Side-chain swaps in a minibinder against an archaeal glucosyltransferase

The target is an archaeal dolichyl-phosphate beta-glucosyltransferase, or possibly one domain of it: MTKNKFNEISVIIPVYKEEKRLKQSLPKIVKYLNDNFSRFEIIIALDPPKGNTEQIAKDIYKDIILIESNKNMGKGYSVKQGIVAAKYEIILFVDVDLSTPIEEIGRFMPYLNTHQVIIGSRNLKDSKITKRQPLLRSTLGNIFPLFVRFLIIKDIKDTQCGFKMFKKETIRPIFSKQKIDGFAFDAELLLIAKKKGYKIKEIPIEWTNSDESRLNVFKDSIRMGIEITKIFINNKRGYYNGN

The starting binder is: QSFLPIMKRILKLLRALLESGKGSKRAYRYLRREFKKYAGSDNPAVRSFFFFVFAVLKAVQSESDDDDE

Computed backbone of the complex, before any changes:
Amino acid sequence: MTKNKFNEISVIIPVYKEEKRLKQSLPKIVKYLNDNFSRFEIIIALDPPKGNTEQIAKDIYKDIILIESNKNMGKGYSVKQGIVAAKYEIILFVDVDLSTPIEEIGRFMPYLNTHQVIIGSRNLKDSKITKRQPLLRSTLGNIFPLFVRFLIIKDIKDTQCGFKMFKKETIRPIFSKQKIDGFAFDAELLLIAKKKGYKIKEIPIEWTNSDESRLNVFKDSIRMGIEITKIFINNKRGYYNGN
Amino acid sequence: QSFLPIMKRILKLLRALLESGKGSKRAYRYLRREFKKYAGSDNPAVRSFFFFVFAVLKAVQSESDDDDE
């Protein structure tokens, strides 16, 4: 048998009002995991309101695990609730719309022996963007990384890609220190990982913009800016140090 | 006009403001003036940059109030 010794994976999918996208993406995820892993689990990290999400997910994959947040706190909160429940040694969180195809897992696997955190990136030379975002959203996508790189973590070109793999040993050290509930949580996680001495690998990936947007550009830009400021201040105060 | 030198200067001032915790009133006034000047720009990248500047300034004000308790 020539199978990879990393044969077992937990996949966390944060979901908020995404029944249609989940119905489209979950069959692809299940098929890929069945074809490539000896054991896997899929955890839906559900932000309320749950709508019909549980039924849709169970109709596609009967063994689905749902972890429902008590309140709508944000994507960072939901990812944390799901990822700390993960049981296998390889843990991936992935956006429900599969803007990064699930097959990109294959590009990550070679780095599991040398790196503890492997992340997808839209901002590397070999990254492939198949469909552009609307103009205002794409300019935010270009500007936000500048703030993150200047204020938070210089070495990562794209902190915000929703395709990140962790070795299980990193989950408690990283996520026990997470304080950001919203979209800037990605930058926080990577800062914590770096402070813990974990090696982070940034992989160029294929990325396709979703036509359906859940992002309120003005409100979310303000919230993300406030969150980046909180990360900076927490870091200055030593909140991420130790342990 | 070149926006890049202005952007670099503003990022440096933001970092200095964040590192001080309370910030210089001079730096804060300068950043507010630049925000007002460029917030109406026809260039979406310039507008987005200054939306983030504004968000950071508001957060600094909030953290300063908490520290002064």
């Amino acid at each position: 048998m020539t199978k990879n010794k990393f044969n077992e994976i937990s996949v966390i999918i944060p979901v908020y009002k995404e029944e249609k996208r989940l119905k489209q993406s979950l069959p692809k995820i299940v098929k890929y995991l069945n074809d490539n892993f000896s054991r896997f689990e899929i955890i839906i990290a559900l932000d309320p309101p749950k709508g019909n999400t549980e039924q849709i997910a169970k109709d596609i994959y009967k063994d689905i695990i749902l972890i429902e947040s008590n309140k709508n706190m944000g994507k960072g909160y939901s990812v944390k609730q799901g990822i700390v429940a993960a049981k296998y040694e390889i843990i991936l969180f992935v956006d429900v719309d599969l803007s990064t195809p699930i097959e990109e897992i294959g590009r990550f696997m070679p780095y599991l022996n040398t790196h503890q955190v492997i992340i997808g990136s839209r901002n590397l030379k070999d990254s492939k963007i198949t469909k552009r975002q609307p103009l205002l959203r794409s300019t935010l996508g270009n500007i936000f990384p500048l703030f993150v790189r200047f204020l938070i973590i210089k070495d990562i070109k794209d902190t915000q890609c929703g395709f990140k793999m962790f070795k299980k040993e990193t989950i408690r050290p990283i996520f026990s220190k997470q304080k950001i509930d919203g979209f800037a949580f990605d930058a926080e996680l990577l800062l914590i990982a770096k402070k813990k001495g974990y090696k982070i690998k940034e992989i160029p990936i294929e990325w396709t913009n979703s036509d359906e947007s859940r992002l309120n550009v003005f409100k979310d830009s303000i919230r993300m800016g406030i969150e980046i400021t909180k990360i900076f201040i927490n870091n200055k105060r030593g909140y991420y140090n130790g342990n | 006009q070149s926006f890049l030198p202005i952007m670099k200067r503003i990022l440096k001032l933001l970092r200095a403001l964040l590192e001080s915790g309370k910030g210089s009133k001079r730096a804060y006034r300068y950043l507010r003036r630049e925000f007002k000047k460029y917030a109406g720009s026809d260039n979406p990248a310039v507008r987005s940059f200054f939306f983030f500047v504004f968000a950071v300034l508001k957060a600094v004000q909030s953290e300063s109030d908490d520290d002064d308790e």

Every structure and binding effect described here is a computational prediction, not a measurement.

Do Leu11 to Phe and Arg15 to Pro cost us any predicted binding? In the binder's first helix, Leu11 rests on the target's Phe147 and Phe150, while Arg15 hydrogen-bonds to the Phe150 backbone and lies against Phe150, Leu151 and Phe232. Yes, a great deal is lost, and no reliable complex emerges. Proline cannot make that bond and disrupts helices, though Phe11 may share the blame.

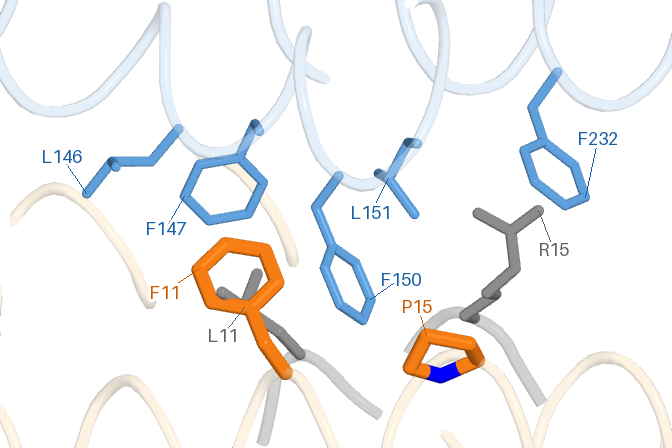
Arg15 to Pro and Leu11 to Phe, overlaid on the earlier pose near Phe147, Phe150 and Phe232, with old side chains gray, new ones orange and target residues blue. Dashes in these pictures mark polar contacts in a single prediction; the text goes by what most predictions agree on, which may be fewer bonds.

Might Leu14 to Ile, Arg15 to Trp and Ala55 to Thr make a weaker binder? Leu14 grazes the target's Phe147, Arg15 bonds to Phe150, and Ala55, in the binder's third helix, meets the target's Ile222 and Gly225. Yes, far weaker by prediction, with no trustworthy placement. Losing arginine's bond or crowding position 55 could each be responsible.

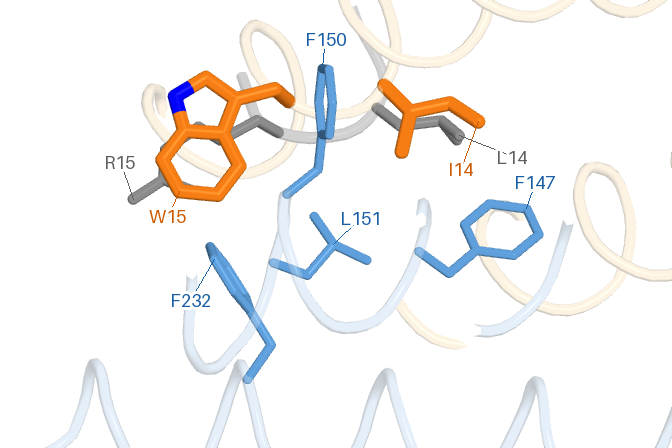
Arg15 to Trp and Leu14 to Ile, with the target's Phe147, Phe150, Leu151 and Phe232.

Are Ser48 to Ile and Ala59 to Val predicted to strengthen or weaken binding? Ser48 touches only the target's Leu140, and Ala59 touches its Ile226 and Thr229. They are predicted to strengthen it, and this becomes the working design. Ile48 reaches the target's Thr139, Leu140, Ile143 and Val217, while Val59 keeps the same partners. Covering more greasy surface probably helps, although neither swap is tested alone.

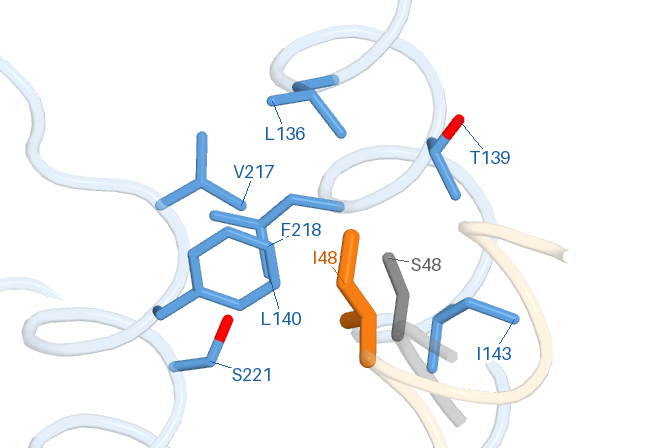
Ser48 to Ile, with the target's Thr139, Leu140, Ile143 and Val217.

Is there a price for Ala55 to Leu and Glu63 to Asp? Ala55 now sits against the target's Ile222, Gly225 and Ile226, and Glu63 forms a salt bridge with its Arg237. Yes, predicted binding falls sharply, leaving the arrangement uncertain. Leucine may be too large where the helices run close, and aspartate may be too short for the bridge.

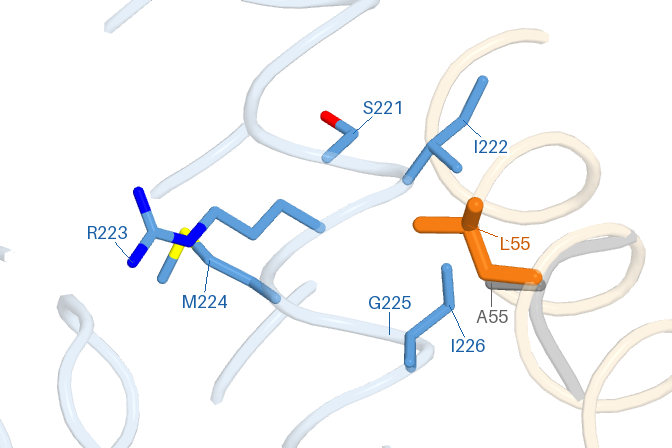
Ala55 to Leu, overlaid on the earlier pose beside the target's Ile222, Gly225 and Ile226.

Would Leu18 to Tyr and Arg47 to Ala leave us with a weaker binder? Leu18 nestles among the target's Leu151, Thr229 and Phe232, and Arg47 leans on its Phe218. Yes, much weaker in the prediction, which finds no dependable fit. Tyrosine may overfill leucine's place, while alanine gives up arginine's reach.

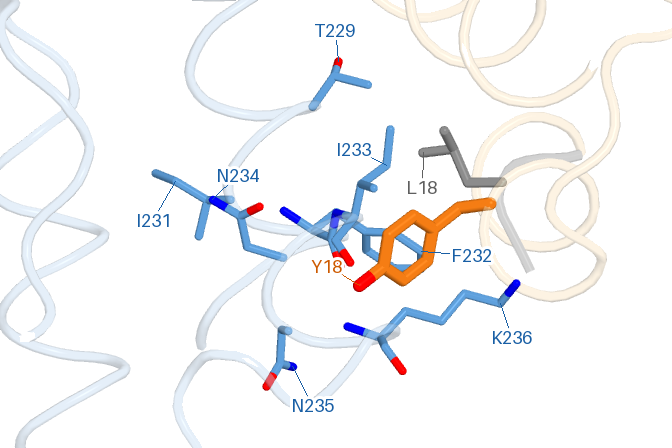
Leu18 to Tyr, overlaid on the earlier pose near the target's Thr229, Phe232 and Ile233.

Which way does Leu11 to Glu move predicted binding? This leucine lies against the rings of the target's Phe147 and Phe150. It weakens it greatly, and the binder cannot be placed with confidence. Here a single swap is responsible, probably because burying a charge against aromatic rings strips away its water and offers no partner in return.

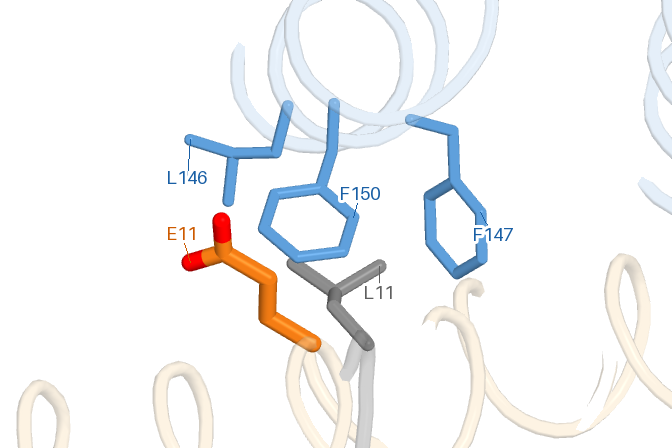
Leu11 to Glu, overlaid on the earlier pose beside the target's Leu146, Phe147 and Phe150.

Do Glu19 to Pro and Glu63 to Gln cost us anything? Glu19 touches the target's Phe232 and makes a backbone hydrogen bond with its Lys236, while Glu63 pairs with its Arg237. Yes, the predicted loss is large, with no convincing complex. Proline may distort the first helix, and neutral glutamine cannot form a salt bridge.

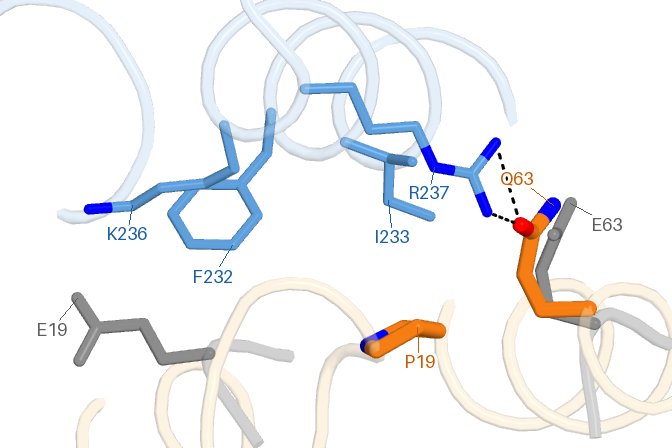
Glu63 to Gln and Glu19 to Pro, with the target's Phe232, Lys236 and Arg237.

Is the binder weaker with Met7 to Phe, Leu18 to Phe and Ala45 to Gly? Met7 meets the target's Leu146, Leu18 its Leu151, Thr229 and Phe232, and Ala45 just brushes its Thr139 and Ile143. Yes, it is predicted to be far weaker, and its position is unresolved. A ring at 18 again accompanies a loss, suggesting limited room, but the other swaps may matter too.

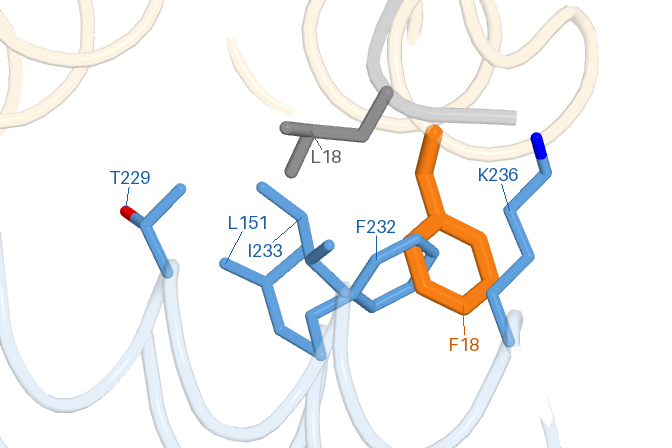
Leu18 to Phe, overlaid on the earlier pose among the target's Leu151, Thr229 and Phe232.

Should Leu14 to Met and Ile48 to Met strengthen or weaken binding? Leu14 skims the target's Phe147, and Ile48 covers its Thr139, Leu140, Ile143 and Val217. They are predicted to weaken it severely, with no reliable docking. Both swaps stay hydrophobic, so shape may matter, at the interface or within the binder's own fold.

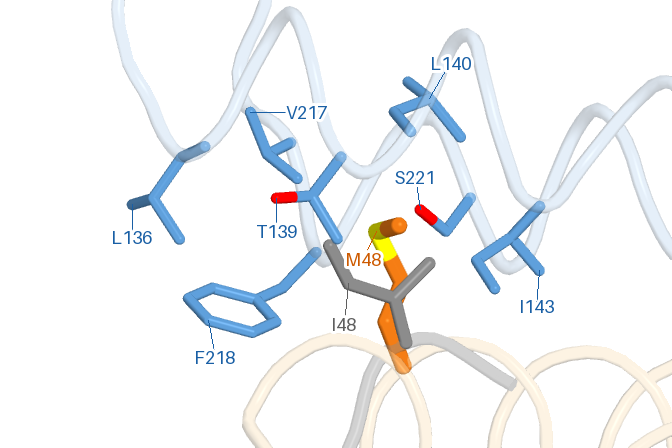
Ile48 to Met, overlaid on the earlier pose near the target's Thr139, Leu140, Ile143 and Val217.

Do we pay for Leu11 to Val, Phe51 to Tyr and Phe52 to Val? Leu11 touches the target's Phe147 and Phe150, and Phe51 its Phe218 and Ile222. Phe52 spans its Leu140, Ile143, Phe144, Phe147, Ser221, Met224 and Gly225. Yes, predicted binding drops. Val11 adds the target's Leu146 and Leu151, but Tyr51 loses Ile222, and Val52 keeps only Phe147 and Ser221. Valine is plausibly too short for that central pocket.

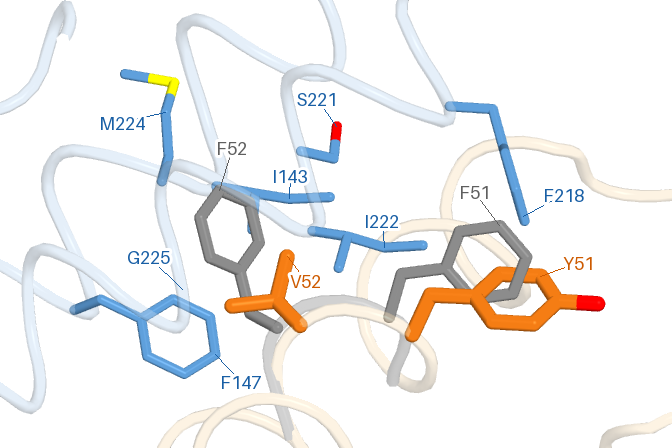
Phe52 to Val and Phe51 to Tyr, with the target's Phe147, Phe218, Ser221 and Ile222.

Does Phe51 to Ser make this a weaker binder? The ring rests on the target's Phe218 and Ile222. Not weaker; it is predicted to be stronger, and Ser51 joins the working design. Serine only brushes the target's Phe218, Ser221 and Ile222, while the binder's Phe54 now reaches Ile222. The contacts do not fully explain the gain, but removing bulk may let the helix settle.

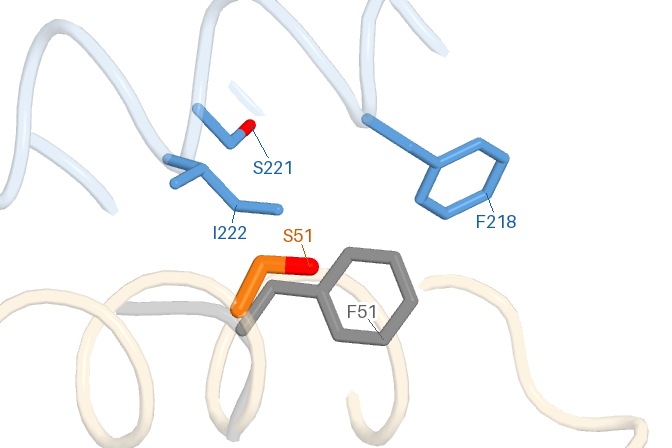
Phe51 to Ser, with the target's Phe218, Ser221 and Ile222.

Are Leu11 to Phe and Leu18 to Ile expected to strengthen or weaken binding? Leu11 meets the target's Phe147 and Phe150, and Leu18 its Leu151 and Phe232. They are expected to weaken it greatly. Phe11 adds the target's Leu146. Ile18 loses Leu151 but gains Thr229, Ile233 and a backbone hydrogen bond with Lys236. These contacts offer no clear explanation, and having more of them evidently need not mean a better fit.

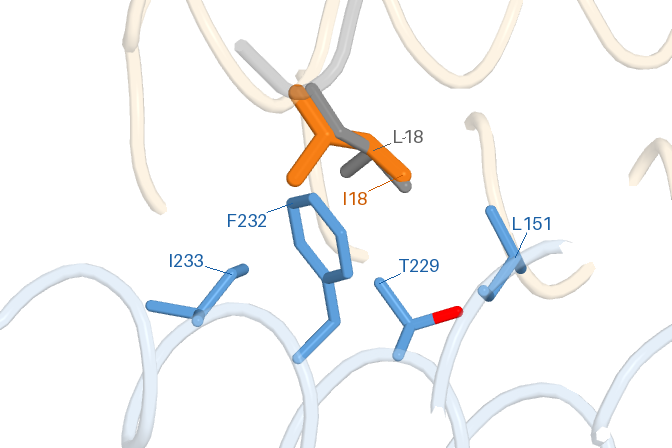
Leu18 to Ile, with the target's Leu151, Thr229, Phe232 and Ile233.

Do Phe52 to Trp and Glu63 to Ala cost us binding? Phe52 fills the central pocket, and Glu63 bridges to the target's Arg237. Yes, heavily, according to the prediction. Trp52 keeps most partners and hydrogen-bonds to the target's Ser221, but Ala63 makes no lasting contact, and the binder's Phe49 leaves the target's Ile143 and Phe147. The larger ring may displace its neighbor, compounding the lost bridge.

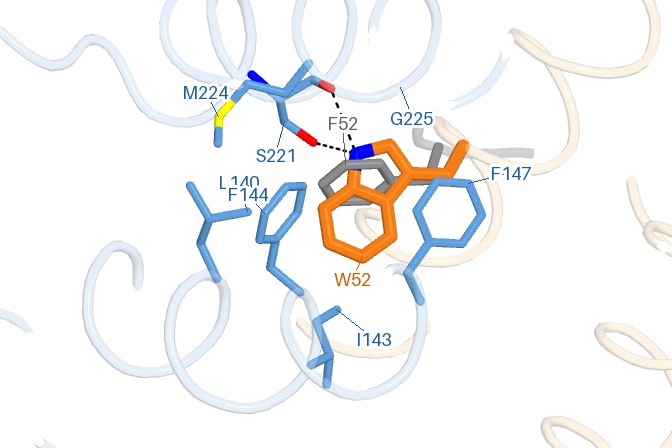
Phe52 to Trp, with the target's Leu140, Phe144, Phe147 and Ser221.

Would Phe52 to Trp with Lys58 to Ser give a weaker binder? Phe52 sits in its pocket, while Lys58 only skims the target's Ile226. Yes, a weaker one is predicted, so neither swap stays. Ser58 has no steady partner. Trp52 bonds to the target's Ser221 backbone, and the binder's Asp67 gains a salt bridge with the target's Arg237, yet Phe49 again loses its contacts. The polar gains apparently cannot repay the disturbed packing.

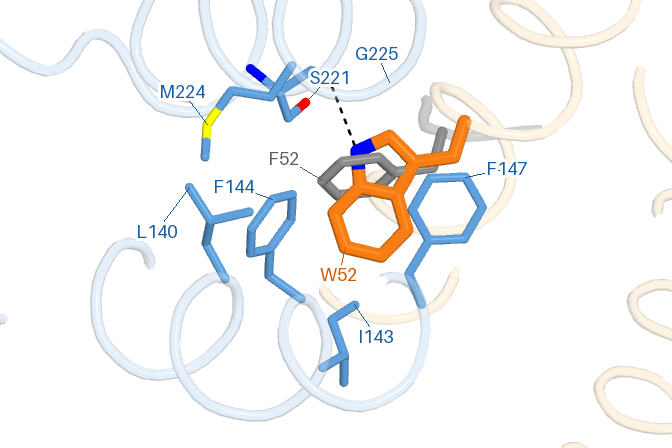
Phe52 to Trp, with the target's Ile143, Phe147, Ser221 and Gly225.

Do Ile48 to Leu and Phe52 to Trp raise or lower predicted binding? Ile48 covers the target's Thr139, Leu140, Ile143, Val217 and Phe218, next to the pocket holding Phe52. They lower it steeply. Leu48 loses Ile143 and Val217, and Trp52 again bonds to the target's Ser221 backbone. The binder's Phe49 comes away, as in every Trp52 variant, which suggests that tryptophan is too bulky here.

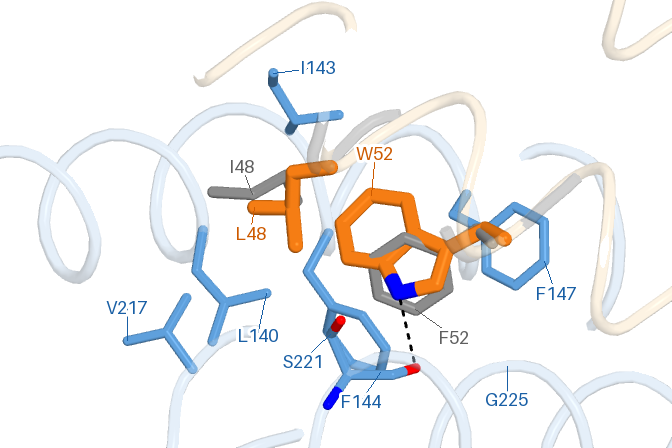
Phe52 to Trp and Ile48 to Leu, with the target's Leu140, Ile143, Phe147 and Val217.

Is anything lost with Glu19 to Ser, Lys37 to Arg and Phe52 to Met? Glu19 touches the target's Phe232, Lys37 in the second helix has no steady target contact, and Phe52 occupies the pocket. No, predicted binding holds about level, and the working design is unchanged. Ser19 makes a backbone hydrogen bond with the target's Lys236, Arg37 stays clear, and Met52 touches the target's Phe144, Phe147 and Ser221. A long, flexible hydrophobe seems able to stand in for the ring.

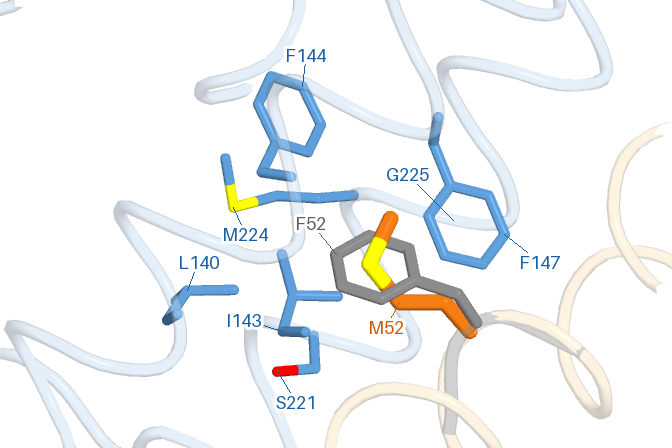
Phe52 to Met, with the target's Phe144, Phe147 and Ser221.

Might Ile48 to Gln weaken the binder? Isoleucine spans the patch from the target's Thr139, Leu140 and Ile143 to its Val217 and Phe218. Yes, predicted binding is weaker. Gln48 keeps Leu140 and Ile143 and hydrogen-bonds to the target's Ser221, but releases the rest. One polar bond seems a poor trade for isoleucine's close hydrophobic fit.

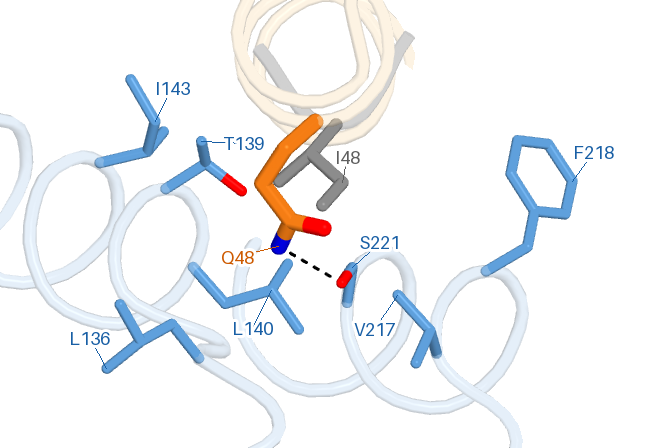
Ile48 to Gln, with the target's Leu140, Ile143, Val217, Phe218 and Ser221.

Are Phe52 to Met, Ala55 to Gly and Asp68 to Ala predicted to strengthen or weaken binding? Phe52 fills the pocket, Ala55 meets the target's Ile222, Gly225 and Ile226, and Asp68 has no steady partner. They are predicted to strengthen it, and all are kept. Met52 touches the target's Leu140, Phe144, Phe147 and Ser221, Gly55 only grazes alanine's former partners, and Ala68 stays free. The binder's Lys8, Leu11 and Val53 gain contacts with the target's Phe150, Leu146 and Phe147, respectively. Less bulk may let the helices seat better, but no swap can be credited alone.

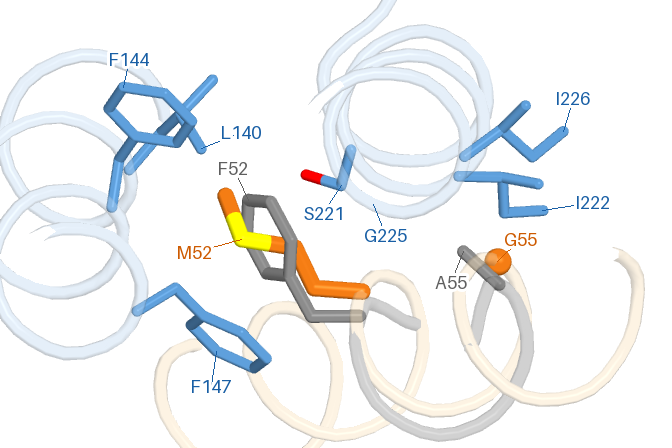
Phe52 to Met and Ala55 to Gly, with the target's Phe144, Phe147, Ile222 and Gly225.

The best design carries Ile48, Ser51, Met52, Gly55, Val59 and Ala68, and is predicted to bind far better than the start, with a confidently modelled interface: QSFLPIMKRILKLLRALLESGKGSKRAYRYLRREFKKYAGSDNPAVRIFFSMVFGVLKVVQSESDDDAE

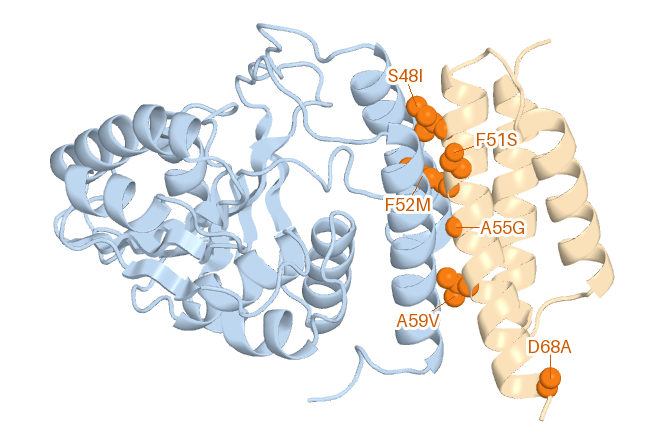
The whole final complex, with the target pale blue, the binder pale orange and the side chains that differ from the start as orange spheres.

So what does this target want? The predictions favor closely fitted hydrophobic side chains along its helices. In the binder's first helix, they favor leucine at 11 against the target's Phe147 and Phe150, leucine at 18 against its Leu151 and Phe232, and arginine at 15 bonding to its Phe150 backbone. In the third helix, they favor isoleucine at 48, phenylalanine at 49, methionine or phenylalanine at 52, small residues at 51 and 55, valine at 59, and glutamate at 63 to pair with the target's Arg237.

They disfavor a charge at 11 and glutamine at 48, each tested alone. On the weaker evidence of combined swaps, they also argue against proline at 15 or 19, rings at 11 or 18, tryptophan or valine at 52, anything larger than alanine at 55, and giving up Glu63.